# Design of a Minibinder Against an ABC Transporter Domain from Bacillota

Target, ATP-binding cassette domain-containing protein (Bacillota): GALSGGMRQRVGIVQAMLSDPKILILDEPTAGLDPSERIRFRNLISRFAQGRTILLATHIVSDVECIAREILLLKQGTLLMQETPAALERNIEGKVWNVTVGAEDAVLLTDMYCVSNMKQEGEYFTLRIVEDGCPIKNAQPVQPNLEDVFLYYCRGERHDMSDTV

Starting minibinder, 63 residues: MSAGKILIILNFRVRADDGSEYEVKPSVKNGQLTVTAKRLDDDDDDDDDLDKLKIAVVRRSHQ

This is the structural model for those sequences.
Amino acid sequence: GALSGGMRQRVGIVQAMLSDPKILILDEPTAGLDPSERIRFRNLISRFAQGRTILLATHIVSDVECIAREILLLKQGTLLMQETPAALERNIEGKVWNVTVGAEDAVLLTDMYCVSNMKQEGEYFTLRIVEDGCPIKNAQPVQPNLEDVFLYYCRGERHDMSDTV
Amino acid sequence: MSAGKILIILNFRVRADDGSEYEVKPSVKNGQLTVTAKRLDDDDDDDDDLDKLKIAVVRRSHQ
């Protein structure tokens, strides 16, 4: 067809906006969008939100964290919490860690812990670990972000040998 | 099976065409989103207030 899935999604959103709704509910609106389309979407929605309520369902926190007023965290269809982004981040202060290790230890740590980010710097890897206590001796606590929050609450429980993926 | 999902509220305050202002309250039960609105300048809690607020839902394209 002449329209991609991303173009059809944008057309549907614009069509809904033309009805001038006061409450707009969007289900996974950034799915299938390339990076430039995601930016345009965020700008459009931010402008449209003035005087209106927009509810946006997603599993991709990074797409919307900069425009969120409040976040509802859902797990298995159950509402866990409804808070501002800042309050969610404060709830897990002291539970996000940076550690720099070699490749062998990086593999072990990603098997043992919830790792929200990993960056290679030469022969070393800096891992961002979400964990209640200090995961290894030289780990440094860092300020949480919303992706850390999502992993802390919405990924499974504490590490378990059966949850090695 | 999804382990988790996020609903984002960009703004929970809405202004109807007549100038009245409402606070929108989402609720999720059994995986279903419901929405109510409470008028901010009135002590009455009246679900009929949603009749004054146009609602649009845009579902995800399955592509």

Every structure and every outcome described here was computed, not measured, so all statements about binding are predictions.

## Strand 1 and the loop before it

The first mutant was I6M/N11D/L53F/A56L. In the parent, meaning the best design so far, binder I6 lay against target V61, I71, L73 and F150. The N11 side chain hydrogen-bonded to the backbone of target A49 and R52, L53 rested on K22 and I23, and A56 touched P21. Together the replacements were expected to hurt, and the parent stayed. M6 kept its neighbours and L56 added target A16, but D11 lost both side-chain hydrogen bonds and F53 lost I23. The negative charge of D11 may have suited that site less well than a neutral amide, although four joint changes leave the cause open.

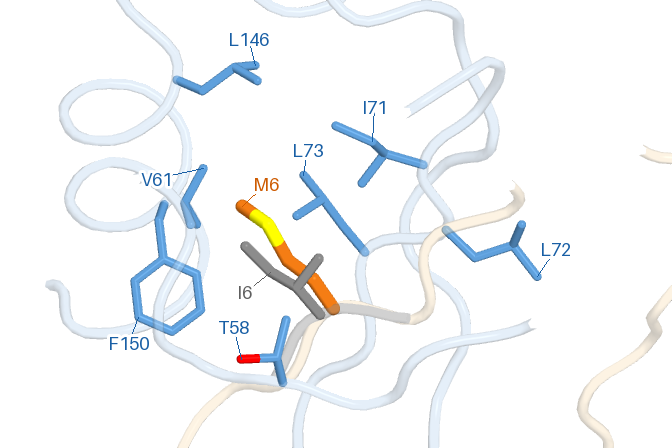
Close-up of I6M, with the old side chain in gray, the new one in orange and target residues T58, V61, I71, L72, L73, L146 and F150 in blue. Each close-up shows one of several predicted models, with close polar atoms joined by dashes; a bond that most other predictions lack is treated as absent in the text.

The next mutant, G4D/I8V, changed a glycine that only grazed the target near L74 and F150, and an isoleucine set against target L56, V64 and A68. It was expected to make almost no difference, so the parent was kept. V8 held all its contacts. D4 gained a side-chain hydrogen bond to the backbone of target Q76 but also sat near the like charge of E157, and these effects may have offset each other.

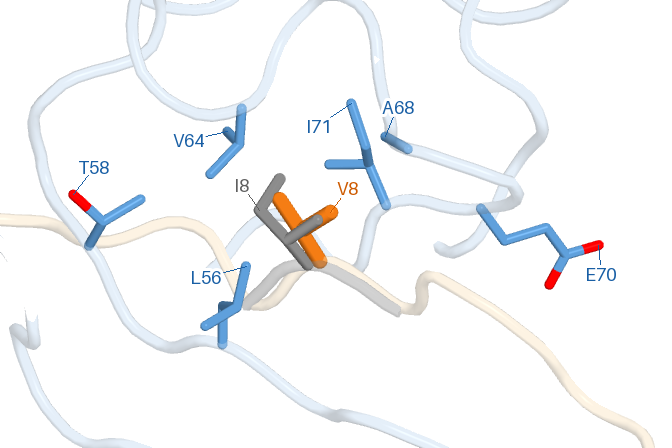
Close-up of I8V with target residues L56, T58, V64, A68, E70 and I71.

I8V then returned in A3R/I8V/A16L. Binder A3 had skimmed target K75, Q76 and C154, while A16 had only light contact with K22. This mutant was expected to help, and it became the new parent with all three replacements. V8 again kept its contacts, R3 made little of its own, and L16 now rested on K22. The larger nonpolar surface of L16 is one plausible source of the gain, but the trial did not isolate it. A salt bridge from binder D17 to K22 disappeared at the same time.

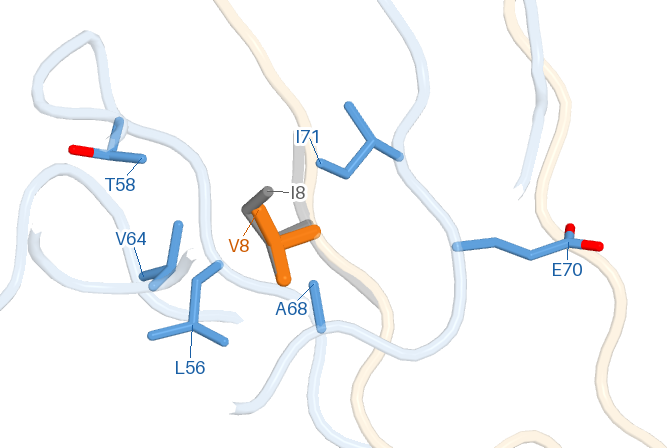
Close-up of I8V with target residues L56, T58, V64, A68, E70 and I71.

## The last strand and its neighbours

I55V/V58Y altered two strand 5 residues: I55, which lay on target I23, and V58, which lay on I13 and L26. The pair was expected to hurt, and neither change was kept. V55 still met I23, and Y58 reached further, to target Q9, G12 and P29. More contact therefore did not mean a better prediction; a bulky, partly polar ring may simply have suited this spot less well than a compact aliphatic group.

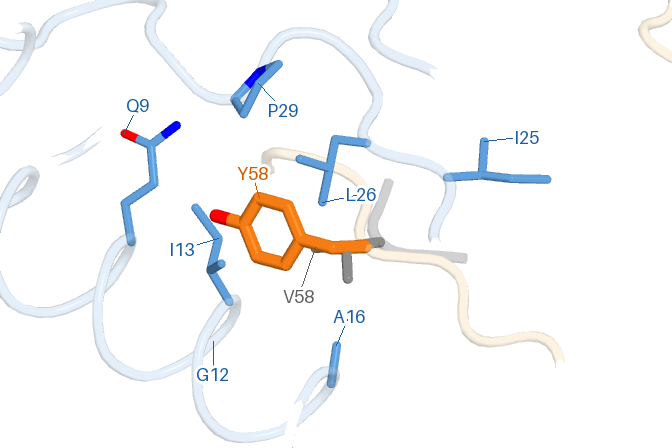
Close-up of V58Y with target residues Q9, G12, I13, A16, I25, L26 and P29.

V24L/I55V paired the same change at position 55 with one in strand 3, where binder V24 touched target I23 and T53. The mutant was expected to hurt badly, and the parent stood. Both new side chains kept the old contacts, and the only listed loss was backbone pairing between binder R13 and target R52. The contacts do not account for so large a drop.

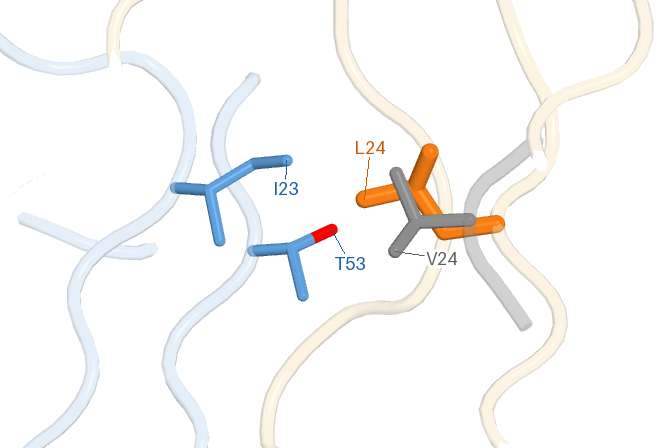
Close-up of V24L with target residues I23 and T53.

L10F/F12D/K54E/R60H came next. Binder L10 filled a nonpolar site formed by target I45, A49, L56 and I67; F12 lay on E70; K54 touched P21; and R60 sat by D27, E28 and A31. A large loss was expected, and the parent was unchanged. F10 no longer met I45 or L56, D12 had only faint contact with T53 and R69, and E54 kept its place. Placing the negative D12 near target E70 was probably unfavourable, though the four effects cannot be separated.

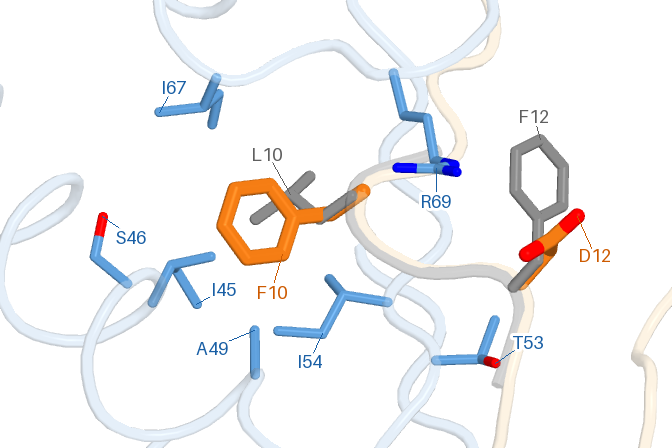
Close-up of L10F and F12D with target residues I45, S46, A49, T53, I54, I67 and R69.

## Strands 1 and 2 along the target sheet

G4S/K5G/I6M/I9V reworked the start of strand 1. Binder G4 made only light contact, K5 formed salt bridges with target D27 and E28, I6 sat among T58, V61, I71, L73 and F150, and I9 touched L55 and L72. The mutant was expected to help and became the parent. S4 gained a side-chain hydrogen bond to the backbone of target Q76, and M6 reached L146 and V149. G5 gave up the salt bridges but kept its backbone pairing with L74, while V9 let go of L72. S4 may have helped by adding polarity without a charge near E157, but credit belongs to the group.

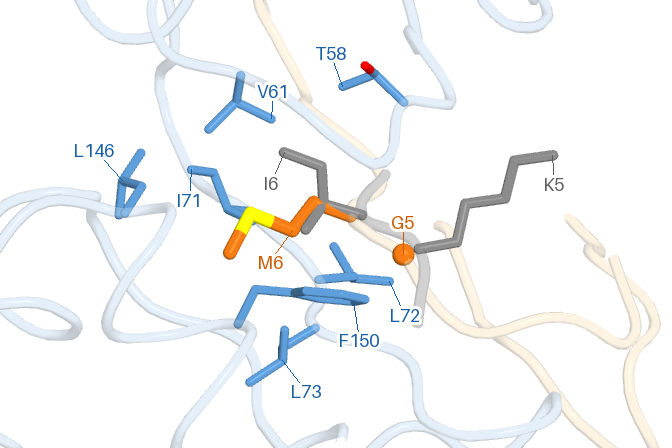
Close-up of I6M and K5G with target residues T58, V61, I71, L72, L73, L146 and F150.

V14A/V57T trimmed a strand 2 valine that lay against target K22 and R52, and exchanged a strand 5 valine that covered I25. This too was expected to help, and both replacements were carried forward. A14 made only slight contact, T57 still covered I25, and the backbone of binder R13 gained hydrogen bonding with T53. A smaller side chain may have been easier to accommodate beside K22 and R52, although V57T could have contributed.

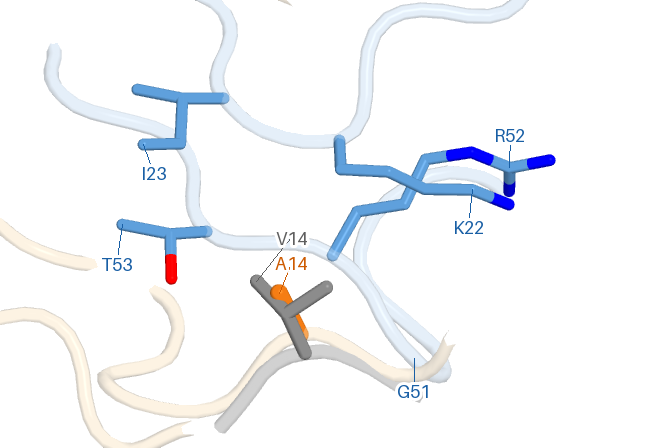
Close-up of V14A with target residues K22, I23, G51, R52 and T53.

In N11Y/A14S/R15H/V28Y, the starting residues were N11, hydrogen-bonded to target A49, R52 and T53; A14, lightly placed near K22; R15, paired through its backbone with G51; and V28, resting on L74. The mutant was expected to hurt badly, so the parent remained. Y11 lost all those hydrogen bonds and lay on E70 instead, and H15 lost its pairing. S14 gained hydrogen bonds to R52 and T53, while Y28 added G77. The large ring of Y11 was probably a poor substitute for a small amide, but the other three changes may also have counted.

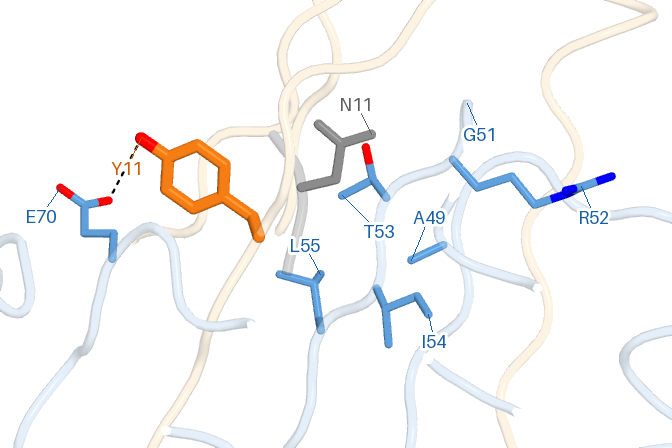
Close-up of N11Y with target residues A49, G51, R52, T53, I54, L55 and E70.

L7I/K54A tested a leucine set against target L55, A57 and L72, and a lysine whose side chain hydrogen-bonded to the backbone of S19. The mutant was expected to be no better or worse than the parent, which was kept. I7 lost its three nonpolar neighbours and met M161, while A54 lost S19 and P21. Both residues kept their backbone pairing with the target, which may explain why so little changed.

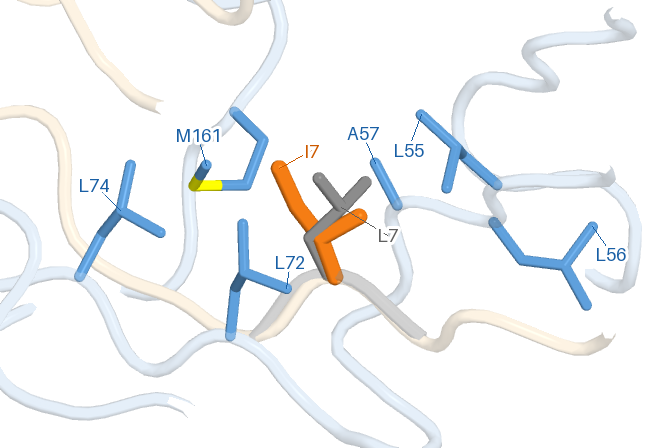
Close-up of L7I with target residues L55, L56, A57, L72, L74 and M161.

## The loop before strand 5 and the K22 edge

R3L/Q32L/K54V involved R3, paired through its backbone with target Q76 and G77; Q32, which had no lasting target contact; and K54, again beside S19 and P21. It was expected to hurt, and the parent held. L3 lost its pairing, L32 still found no partner, and V54 kept P21 but not S19. Since K54A had also lost S19 at no predicted cost, that loss alone is an unlikely explanation.

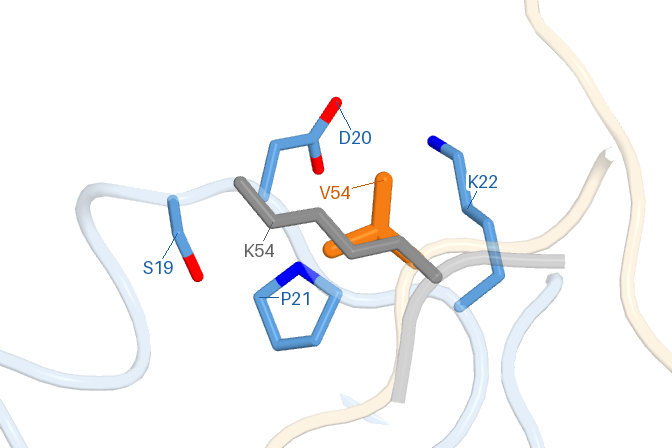
Close-up of K54V with target residues S19, D20, P21 and K22.

A14L/Q32S enlarged the small residue near target K22, G51, R52 and T53, and again changed the unengaged Q32. The mutant was expected to hurt badly and was not adopted. L14 spread over K22, I23 and R52, yet binder R13 lost its hydrogen bonds to T53, and N11 lost contact with R52. Extra bulk at position 14 is the likelier culprit, since residue 32 touched nothing on the target, though the pair was not separated.

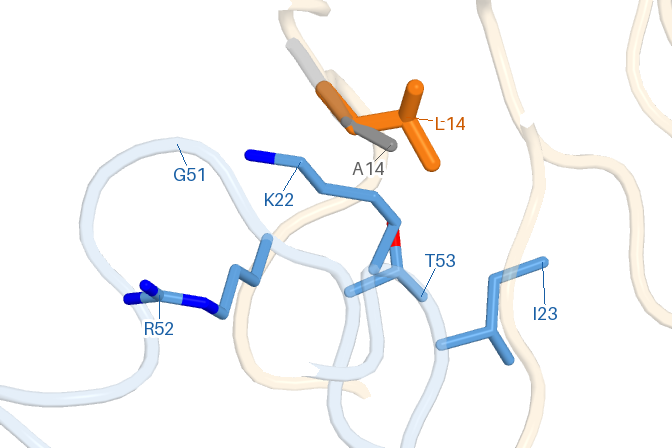
Close-up of A14L with target residues K22, I23, G51, R52 and T53.

L10Y/L53Q changed two leucines: L10, among target I45, A49, I54, L56 and I67, and L53, over K22 and I23. A severe loss was expected, leaving the parent in place. Y10 gained a hydrogen bond to S46 but gave up I45, I54 and L56, and Q53 was left with a faint touch on S19. Adding polar groups at two largely nonpolar contacts was probably unfavourable.

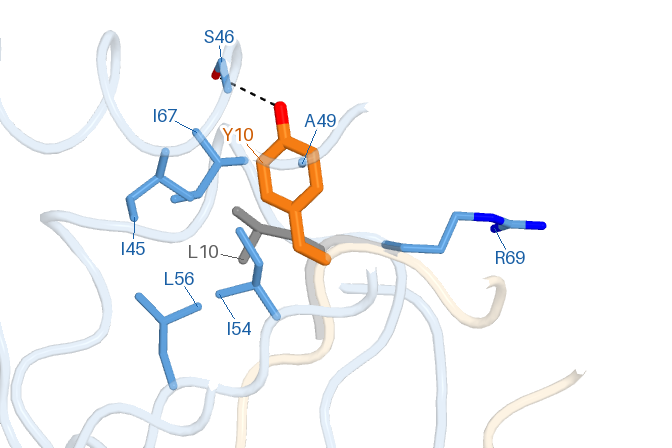
Close-up of L10Y with target residues I45, S46, A49, I54, L56, I67 and R69.

F12V/V24F/A56V replaced F12, which lay on target R69 and E70; V24, on I23 and T53; and A56, on P21. The mutant was expected to do much worse than the parent, which was retained. V12 nearly lost its contact, F24 kept both partners, and V56 added A16 and L24. The smaller V12 covered less of the target, a possible contributor among three changes.

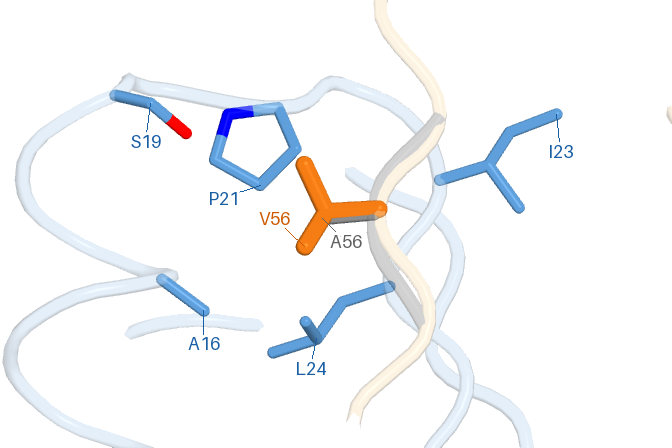
Close-up of A56V with target residues A16, S19, P21, I23 and L24.

## Strand 1 and strand 5 revisited

F12Q/D17K/R59E changed F12, over target R69 and E70; D17, lightly touching K22; and R59, close to Q9 and D27. It was expected to hurt, and the parent was not replaced. Q12 formed a hydrogen bond to E70 but lost the broader contact, K17 moved to a slight touch on D20, and E59 stayed near D27. A negative E59 beside negative D27 was a likely mismatch, though not a proven cause.

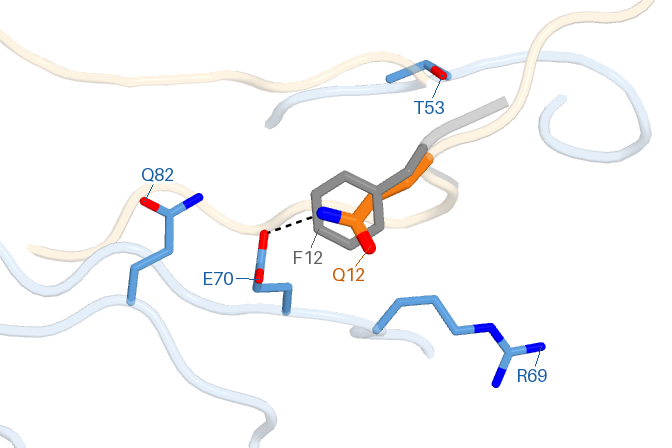
Close-up of F12Q with target residues T53, R69, E70 and Q82.

L10A/L53M cut back the leucine among target I45, A49, I54, L56 and I67 and replaced the one over K22 and I23. The mutant was expected to hurt, so neither change was kept. A10 retained only its backbone pairing with I54, and M53 lost K22. Alanine was probably too small to cover the nonpolar site, with some doubt left by L53M.

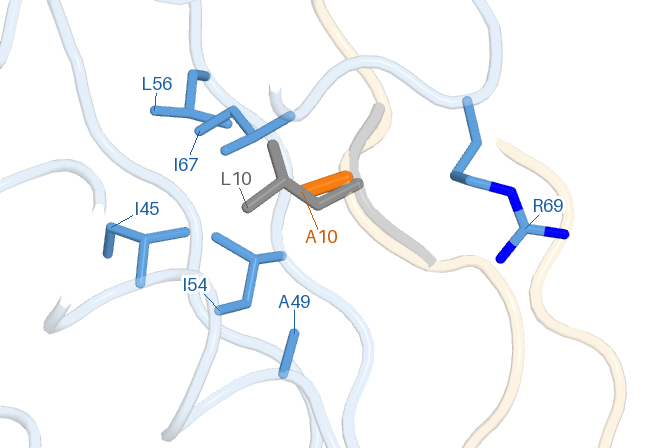
Close-up of L10A with target residues I45, A49, I54, L56, I67 and R69.

M6D/V9F/L16F replaced M6, surrounded by target V61, I71, L73, V149 and F150; V9, on L55; and L16, on K22. A large loss was expected, and the parent stayed. The model gave no dependable placement for this mutant, so its contacts cannot be read. A charged D6 would be a poor match for such nonpolar surroundings, which is a reasonable but unisolated explanation.

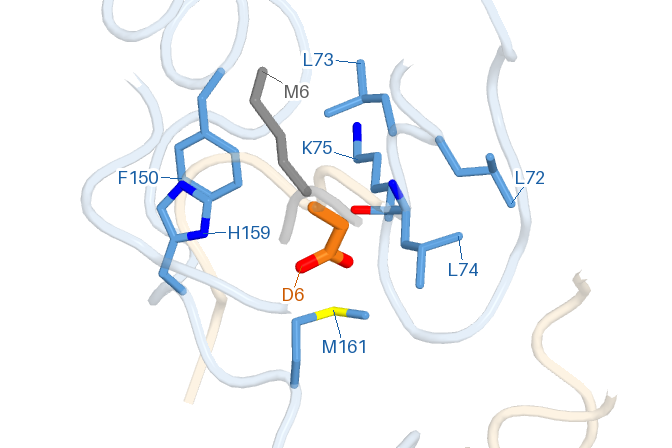
Close-up of M6D, laid onto the earlier design's pose, with target residues L72, L73, L74, K75, F150, H159 and M161.

R15L/I55T/V58L changed R15, whose backbone paired with target G51; I55, on I23; and V58, on G12, I13 and L26. The mutant was expected to perform much like the parent, which was kept. All three positions held their earlier contacts, and L58 matched V58 closely, as might be expected of another aliphatic side chain.

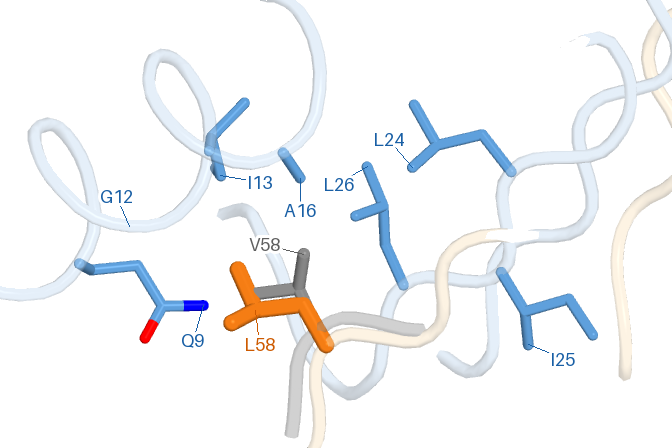
Close-up of V58L with target residues Q9, G12, I13, A16, L24, I25 and L26.

S4Q/L33Q/L53M/V58F changed S4, hydrogen-bonded to target Q76 and E157; L33, on I25 and L55; L53, on K22 and I23; and V58, on G12, I13 and L26. It was expected to hurt badly, and the parent stood. Q4 shifted to C154, Q33 barely met I25, M53 lost K22, and F58 gained Q9 and P29 but lost L26. Polar Q33 was probably a weak substitute for leucine against nonpolar neighbours, but any of the four could have mattered.

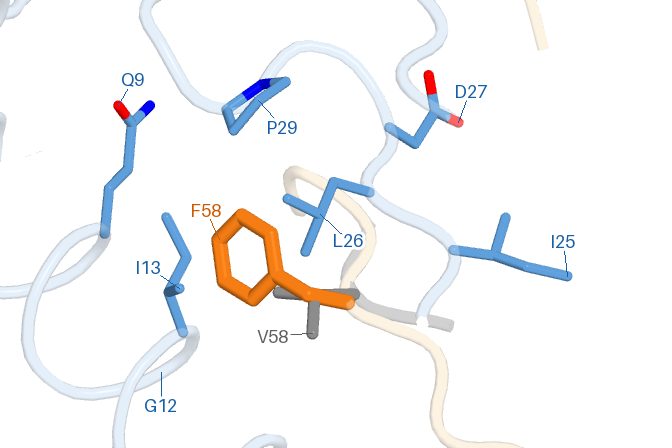
Close-up of V58F with target residues Q9, G12, I13, I25, L26, D27 and P29.

## The best design

The overall best was the mutant that introduced V14A/V57T, which also carried A3R/I8V/A16L and G4S/K5G/I6M/I9V. It was expected to be far better than the starting design, and its modelled interface was confident.

Best design: MSRSGMLVVLNFRARLDDGSEYEVKPSVKNGQLTVTAKRLDDDDDDDDDLDKLKIATVRRSHQ

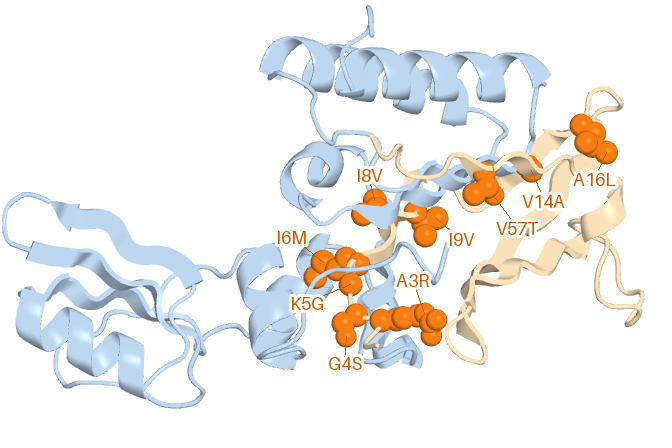
The whole final complex, with the target in pale blue, the binder in pale orange and the side chains that differ from the start as orange spheres.

## What this target wants from a binder

The predictions favor a binder whose strand 1 pairs with the target through its backbone and presents nonpolar side chains at positions 6, 8 and 10. Methionine and valine were accepted at 6 and 8. Leucine was the best residue tried at 10, where phenylalanine, tyrosine and alanine all appeared in losing mutants. N11 is best left as a neutral amide and F12 as a broad aromatic, since every replacement at either position came in a mutant expected to hurt. Just before the strand, a small polar serine at 4 looked suitable.

At position 14, the predictions favor small alanine; leucine and serine both came in much poorer mutants. In strand 5, position 58 favored valine or leucine over aromatics, even when the rings touched more of the target. Keeping V24, L53 and A56 is the cautious choice, though their replacements were never tested alone. K54 was less demanding: alanine was tolerated, provided the backbone pairing remained.

What to avoid, on these predictions, is charge in the nonpolar surroundings of position 6, negative charge beside target D27 or E70, and added bulk near K22 and R52. Contact gained is no guarantee of improvement, and because every mutant combined several replacements, these lessons remain provisional.